Biochemist: The target is a DUF3168 domain-containing protein, or possibly one domain of it, and the binder is an 84-residue minibinder.

The target sequence is: MFEIKDNYLAAGDALTQLLEPLVMSQKLKKVYQANELSEVDERSQITPAAHVLYMGDMLADTAQGGNTSQIKQTWLVVLACRLSIHEGQAGELLVSLLNAIVGKFIAVDGQMLGPFVRVNSPIKPRFTKSHGYYPVAVSVQLRFKTS

The starting binder is: GEEELEELIKGLSGEDKEILREIYKSMLQKLKFIKAIVASSGDKGENEEKTADLAMGVMQQIAQAYPKYAKYIFKIFNIVYAEV

Backbone model:
């Protein structure tokens, strides 16, 4: 189980790295994380895109002595497609996104982080005048030790 | 708004002010984006709760990336969340 050191949100970077092959294969144009300071609004976003958003954590277990916690973080990965351009492609992109992250591990700082387990998305697909948004929710179990 | 931000940061260096202005603008756009992706056809109370969860997630992702400014980022979040 991955042990958190200095970056409580290392799983966001892990998800971004797992999605990189989709960018290299041109299935996605961009992967956005909320920690990037670029201004991203619906009109200016580059699509197809994946948005990596942290949704919080839950205590999964506490080790004897109370200083070590097993936590479960929930992350939302939202596929964004422009309707006028990507109509009909969203299904294939969603399958590619799921295959890239669900059940996957990745090495972070010499430890394997994962697996990312698919969970019910708390957010339903959303369609605006210009875009479709297709949320996928994943959870990951991590260990956190207080000093 | 921007007036509240400028009052918050008025005593800081010019460099710190510029970074915090960028954080403010980025957070505002990201929280607007979150509201756009939360389904409006569901229960309003549930949509507000999910919006709050994701908004707090954005704040936490930014604070993790900019630990020097974490106290300001929390205050900026309160300003921005009230605007959206």
């Amino acid at each position: 189980m991955f042990e958190i050191k200095d970056n409580y949100l290392a799983a966001g970077d892990a998800l971004t790295q797992l999605l990189e092959p989709l960018v290299m294969s041109q299935k996605l144009k961009k992967v956005y994380q909320a920690n990037e300071l670029s201004e991203v609004d619906e009109r200016s976003q580059i699509t197809p895109a994946a948005h990596v958003l942290y949704m919080g954590d839950m205590l999964a277990d506490t080790a004897q002595g109370g200083n070590t916690s097993q936590i479960k973080q929930t992350w939302l990965v939202v596929l964004a497609c422009r309707l006028s351009i990507h109509e009909g492609q969203a299904g294939e992109l969603l399958v590619s996104l799921l295959n890239a992250i669900v059940g996957k591990f990745i090495a972070v700082d010499g430890q394997m982080l994962g697996p990312f387990v698919r969970v019910n998305s708390p957010i339903k697909p959303r369609f605006t005048k210009s875009h479709g948004y297709y949320p996928v929710a994943v959870s990951v179990q991590l260990r956190f030790k207080t000093s | 708004g921007e007036e509240e931000l400028e009052e918050l940061i008025k005593g800081l260096s010019g460099e710190d002010k510029e970074i915090l202005r960028e954080i403010y603008k980025s957070m505002l756009q990201k929280l607007k984006f979150i509201k756009a992706i939360v389904a409006s056809s569901g229960d309003k109370g549930e949509n507000e709760e999910k919006t709050a969860d994701l908004a707090m997630g954005v704040m936490q992702q930014i604070a993790q990336a900019y630990p020097k400014y974490a106290k300001y980022i929390f205050k900026i979040f309160n300003i921005v969340y009230a605007e959206v």

What does the site look like?

Structural biologist: It combines a largely hydrophobic strand surface, including target L53, M55, L76 and Y133, with a more polar loop around target A34 to E39. Binder helix 2 runs along that loop and reaches Y133, while helix 3 lies across the strands. All the structures and outcomes here are predicted by computation, not measured in a laboratory.

Biochemist: Taking that binder as the template, what happens with K30I/K50R?

Structural biologist: This mutant comes out far behind in the prediction. In the template, binder K30 rests against target A34 and hydrogen-bonds to the E36 backbone, while binder K50 touches target P122. The mutant cannot be placed reliably, so its contacts are unknown. Isoleucine has no side-chain donor for that hydrogen bond, which may matter, but the mutations cannot be judged separately.

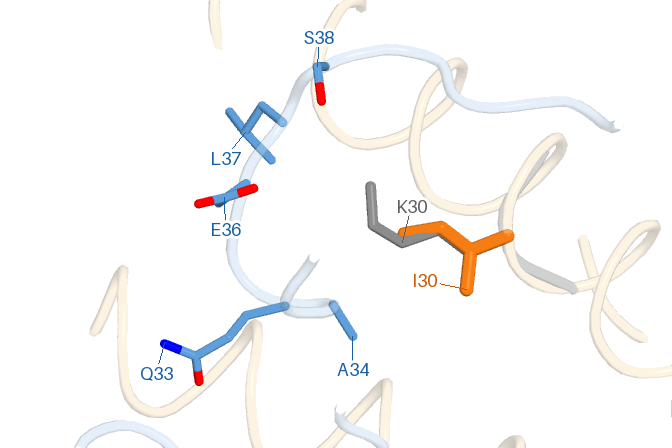
K30I laid onto the template's pose, with the old side chain gray, the new one orange and target Q33, A34, E36, L37 and S38 blue. The close-ups each come from a single predicted structure, whose polar contacts are dashed; some don't hold up in repeat predictions, and the text doesn't count them.

Biochemist: What about I37V?

Structural biologist: It comes out behind. Either side chain at this helix 2 position meets target Y133. Valine is a carbon shorter and may fill the space beside the ring less well, though the contacts alone don't show a cause.

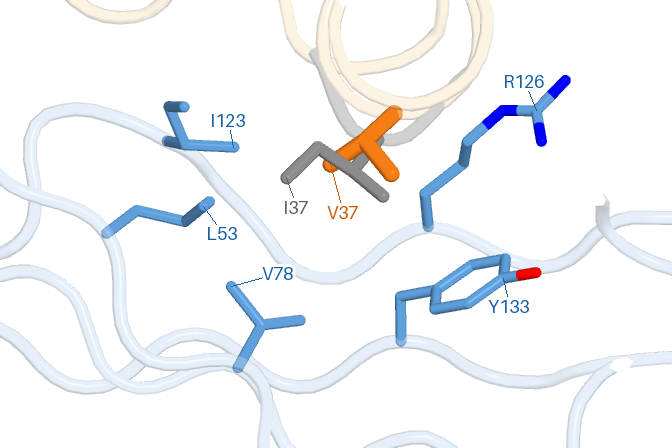
I37V among target L53, V78, I123, R126 and Y133.

Biochemist: How does Q61R fare?

Structural biologist: The prediction puts it ahead, and it becomes the template. On helix 3, glutamine touched target L9, A34 and Y54 and hydrogen-bonded to the backbones of V52 and Y54. Arginine gives up the Y54 hydrogen bond but keeps the rest, adds packing against target Q33, N35 and W75, and hydrogen-bonds to Q33. Its length and broad polar tip probably let it span strand and loop, outweighing contacts lost by binder Q60, Q64 and A65.

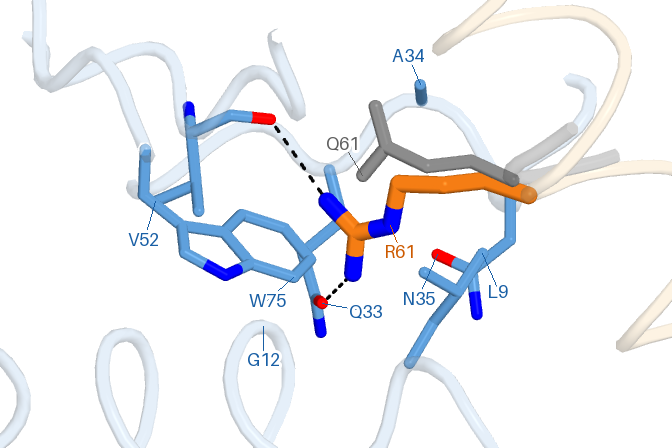
Q61R with target L9, Q33, A34, N35, V52 and W75.

Biochemist: And K25E/R61K?

Structural biologist: That pair comes out far behind. Binder K25 lay against target E39, whereas glutamate finds no stable partner, perhaps because like charges repel. Lysine at binder 61 forms a salt bridge with target D13 and hydrogen-bonds to Q33 and N35, but loses the Y54 packing and the V52 backbone bond. Either mutation, or both, could be responsible.

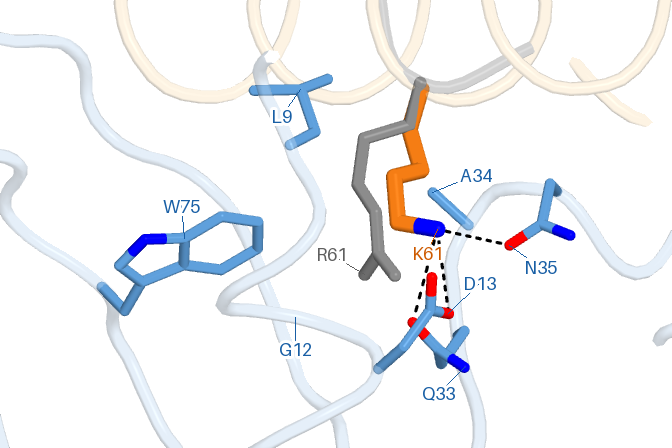
R61K with target L9, D13, Q33, A34, N35 and W75.

Biochemist: What does I23V/K30R do?

Structural biologist: It falls behind in the prediction. Valine at binder 23 still touches target L37, as isoleucine did. Arginine at binder 30 preserves lysine's contacts with target A34 and the E36 and S38 backbones, adding hydrogen bonds to the Q33 backbone and S38 side chain. These contacts don't explain the setback, but they show that extra hydrogen bonds need not mean a better design.

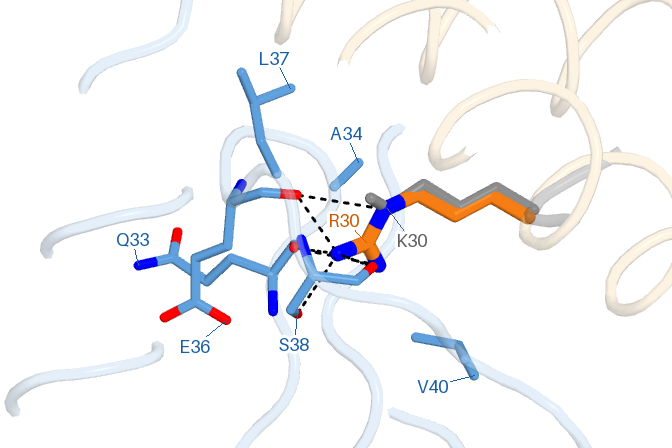
K30R beside target Q33, A34, E36, S38 and V40.

Biochemist: Does S40F change anything?

Structural biologist: It comes out about level, so the template keeps serine. In the loop after helix 2, binder S40 sits against target R126, while phenylalanine only grazes target K124. Binder S26 also loses its hydrogen bond to the target E36 backbone. The ring seems to find no pocket to fill.

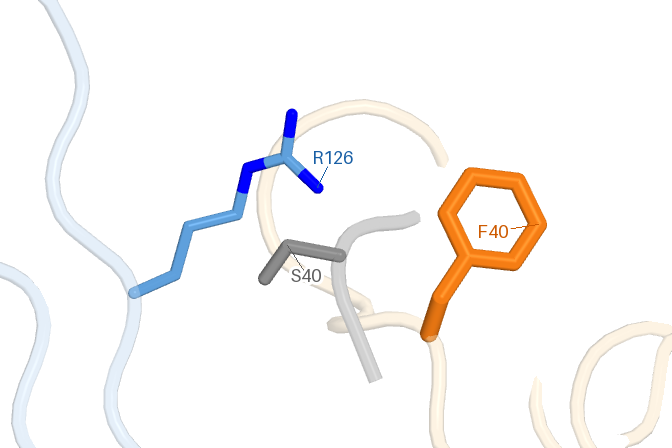
S40F near target R126.

Biochemist: Where does K30M/Q64Y land?

Structural biologist: Far behind in the prediction. The template's K30 hydrogen-bonds to the target backbone at E36 and S38, and its Q64 bonds to the target D6 backbone and touches N7. No trustworthy arrangement emerges for the mutant complex. Methionine resembles lysine in shape but lacks its charged donor, which is a plausible cost, although the bulky tyrosine could also contribute.

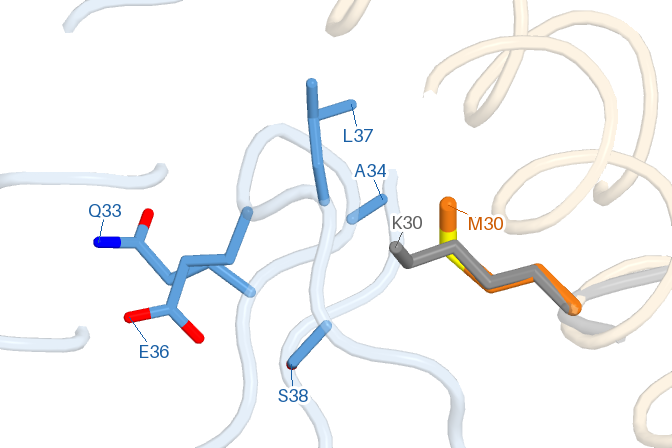
K30M laid onto the template's pose, beside target Q33, A34, E36, L37 and S38.

Biochemist: How about Q60E?

Structural biologist: This mutant comes out far behind. Both glutamine and glutamate only brush target L9 and Y54 from helix 3. Elsewhere, binder K30 loses its bond to the target S38 backbone, and binder K50 loses touch with target M55. A negative charge may be unwelcome on a face that includes target D6 and D13, but the local contacts don't account for so large a drop.

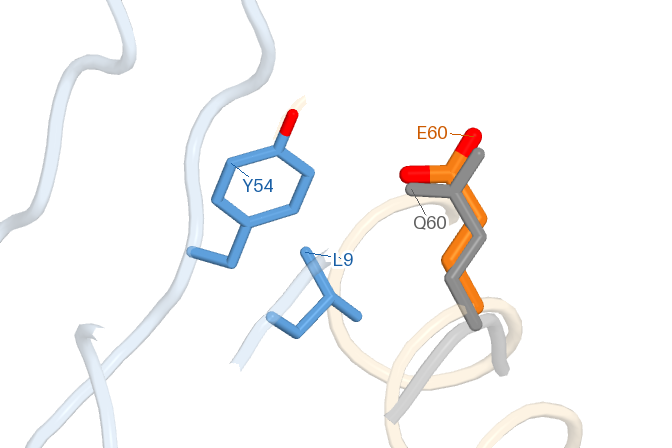
Q60E next to target L9 and Y54.

Biochemist: What happens with A36L?

Structural biologist: It comes out ahead and is carried forward. Alanine, late in helix 2, contributed a hydrogen bond from its backbone to target R126. Leucine retains that bond and extends to target E42, T128 and Y133. It likely covers surface that a methyl group could not reach, more than offsetting the loss of the bond between binder S26 and the target E36 backbone.

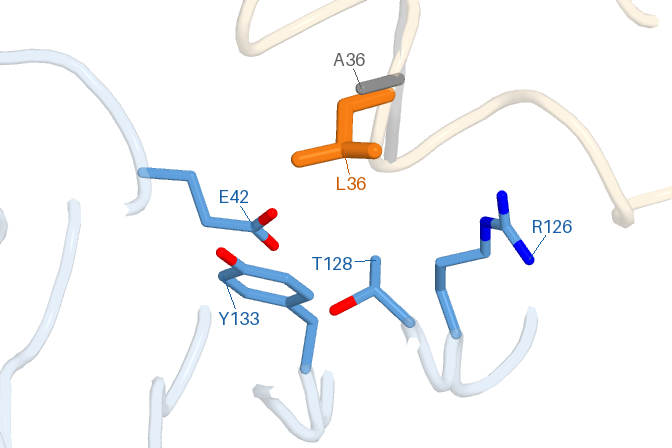
A36L among target E42, R126, T128 and Y133.

Biochemist: And S26N/I62L?

Structural biologist: The pair comes out ahead in the prediction, joining Q61R and A36L in the template. Binder S26 simply rested on target L37, while asparagine also hydrogen-bonds to the L37 and S38 backbones. Binder I62 scarcely reached target A34 and N35, while leucine settles against N35. Binder E22, R61 and A65 gain contacts with target L37, G12 and N35, respectively, though R61 loses its bond to the target V52 backbone. Both helices appear to fit the loop more closely, and neither mutation can take sole credit.

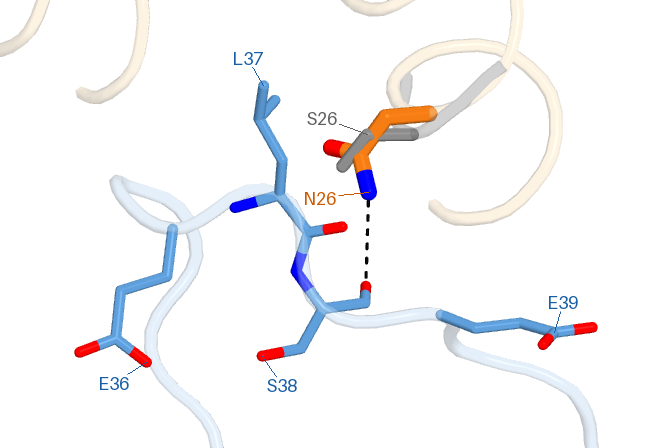
S26N alongside target E36, L37, S38 and E39.

Biochemist: What does Q60K give?

Structural biologist: Roughly a tie, and glutamine stays. Lysine skims target L9 and Y54 just as glutamine does. Set beside Q60E, this suggests that the position tolerates a positive charge without profiting from it, and takes a negative one poorly.

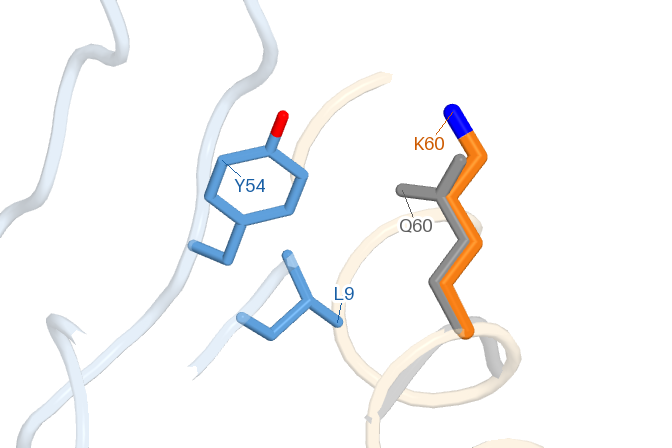
Q60K next to target L9 and Y54.

Biochemist: How does L36Y compare?

Structural biologist: Tyrosine comes out behind leucine. It keeps the backbone bond to target R126 and the T128 contact, and leans on R126, but gives up E42 and Y133. Binder K30 and F33 also lose contact with target V40. With alanine apparently too small, the rigid ring may be too large or badly shaped for this patch.

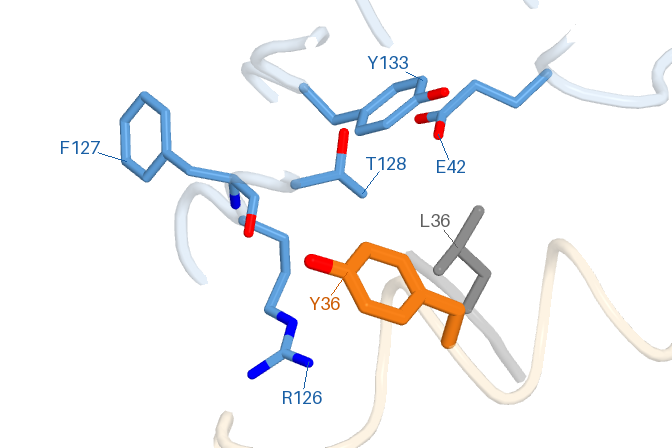
L36Y among target E42, R126, F127, T128 and Y133.

Biochemist: What about R61Y/F74R?

Structural biologist: The prediction leaves it far behind. In this template, binder R61 makes a salt bridge with target D13. Tyrosine exchanges that for a hydrogen bond to the D13 backbone and loses packing on target G12, Q33 and Y54, though it still hydrogen-bonds to Q33. Binder position 74, on helix 4, has no lasting target contact with either residue, but replacing phenylalanine with a charge could disturb the binder's own fold. The two effects can't be separated.

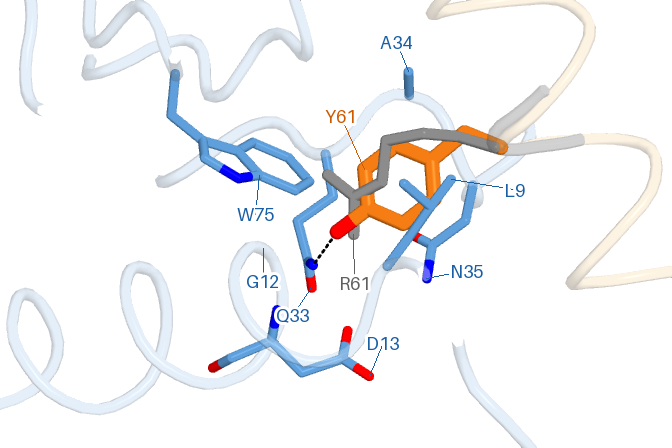
R61Y with target L9, G12, D13, Q33, A34, N35 and W75.

Biochemist: And K30E/K50R?

Structural biologist: This mutant also comes out far behind. Binder K30 donates hydrogen bonds to the target backbone at A34 and E36 and touches A34 and V40, whereas glutamate keeps only the A34 packing. A carboxylate is a poor partner for backbone carbonyls, and binder I23, N26 and Q29 lose contacts with the same loop. Meanwhile, arginine at binder 50 keeps target P122 but loses M55 and I123, so both mutations may contribute.

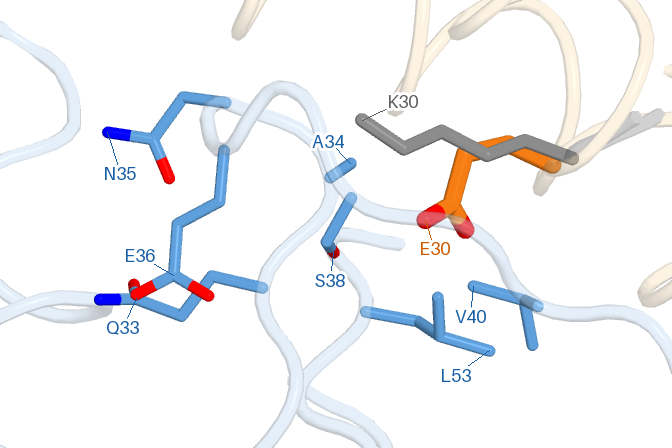
K30E beside target Q33, A34, N35, E36, S38 and V40.

Biochemist: How does K30Y do by itself?

Structural biologist: It comes out behind in the prediction. Tyrosine retains the packing on target A34 and V40 and reaches L53, but replaces lysine's bonds to the A34 and E36 backbones with one to the Q33 backbone. Binder E22, N26 and F33 also lose contacts with the target loop. Lysine's slim, flexible chain and charged tip seem to suit that loop better.

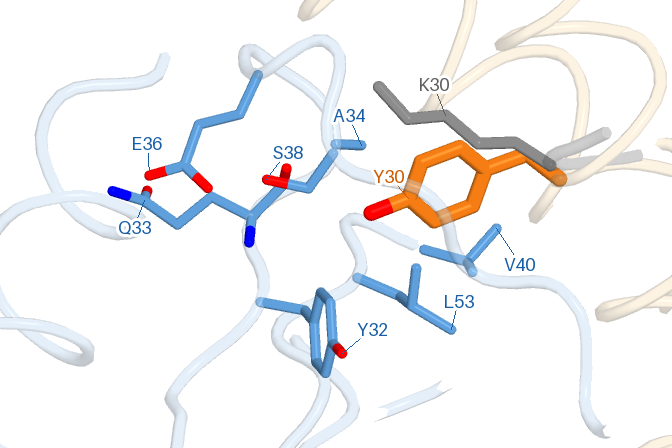
K30Y beside target Q33, A34, E36, V40 and L53.

Biochemist: What happens with K50F?

Structural biologist: It comes out about even, and the template keeps lysine. Both residues lie against target M55, P122 and I123, suggesting that lysine's hydrocarbon stem does the work here. Binder A39 and S41 gain contacts with target R126 and I123, while binder D53 and Q64 lose theirs with target M55 and N7.

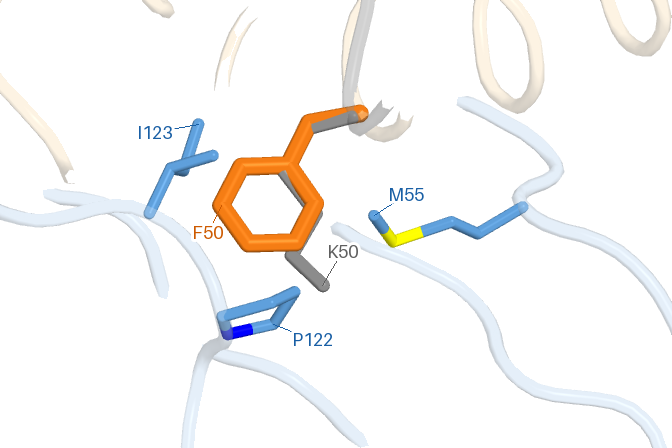
K50F against target M55, P122 and I123.

Biochemist: Which design is best overall?

Structural biologist: The one carrying S26N/A36L/Q61R/I62L. It comes out far ahead of the starting binder, and its interface is predicted with confidence.

Its sequence is: GEEELEELIKGLSGEDKEILREIYKNMLQKLKFIKLIVASSGDKGENEEKTADLAMGVMQRLAQAYPKYAKYIFKIFNIVYAEV

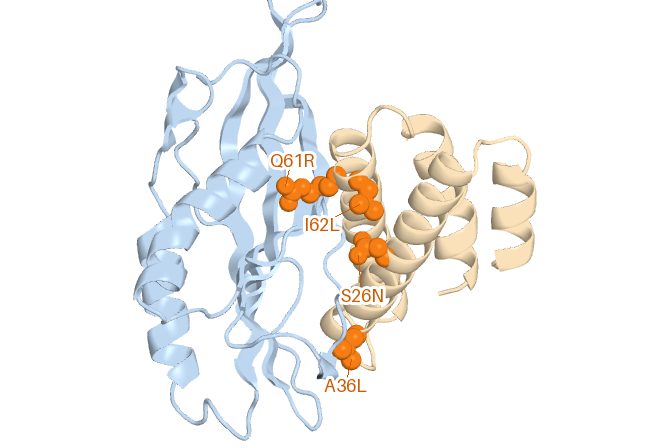
The whole final complex, with the target pale blue, the binder pale orange and the side chains that differ from the start as orange spheres.

Biochemist: So what does this target want from a binder?

Structural biologist: The predictions favor hydrogen-bond donors along the target loop from Q33 to V40, with hydrophobic packing beside it. At binder 30 they favor lysine, since every mutant replacing it falls behind, though only K30Y isolates the position. At binder 61 they favor arginine, which reaches target D13, Q33, Y54 and W75. Binder N26 and L62 are favored as a pair against the loop.

Around target Y133, the preference is for leucine at binder 36 and isoleucine at 37, next to binder F33. Binder L54 covers target L53, M55 and L76, although neither it nor F33 is varied here. Binder 50 accepts lysine or phenylalanine against target M55, P122 and I123.

The predictions argue against glutamate at binder 60, tyrosine at 30 or 36, and shortening 37 to valine, and they show nothing to gain from phenylalanine at 40 or lysine at 60.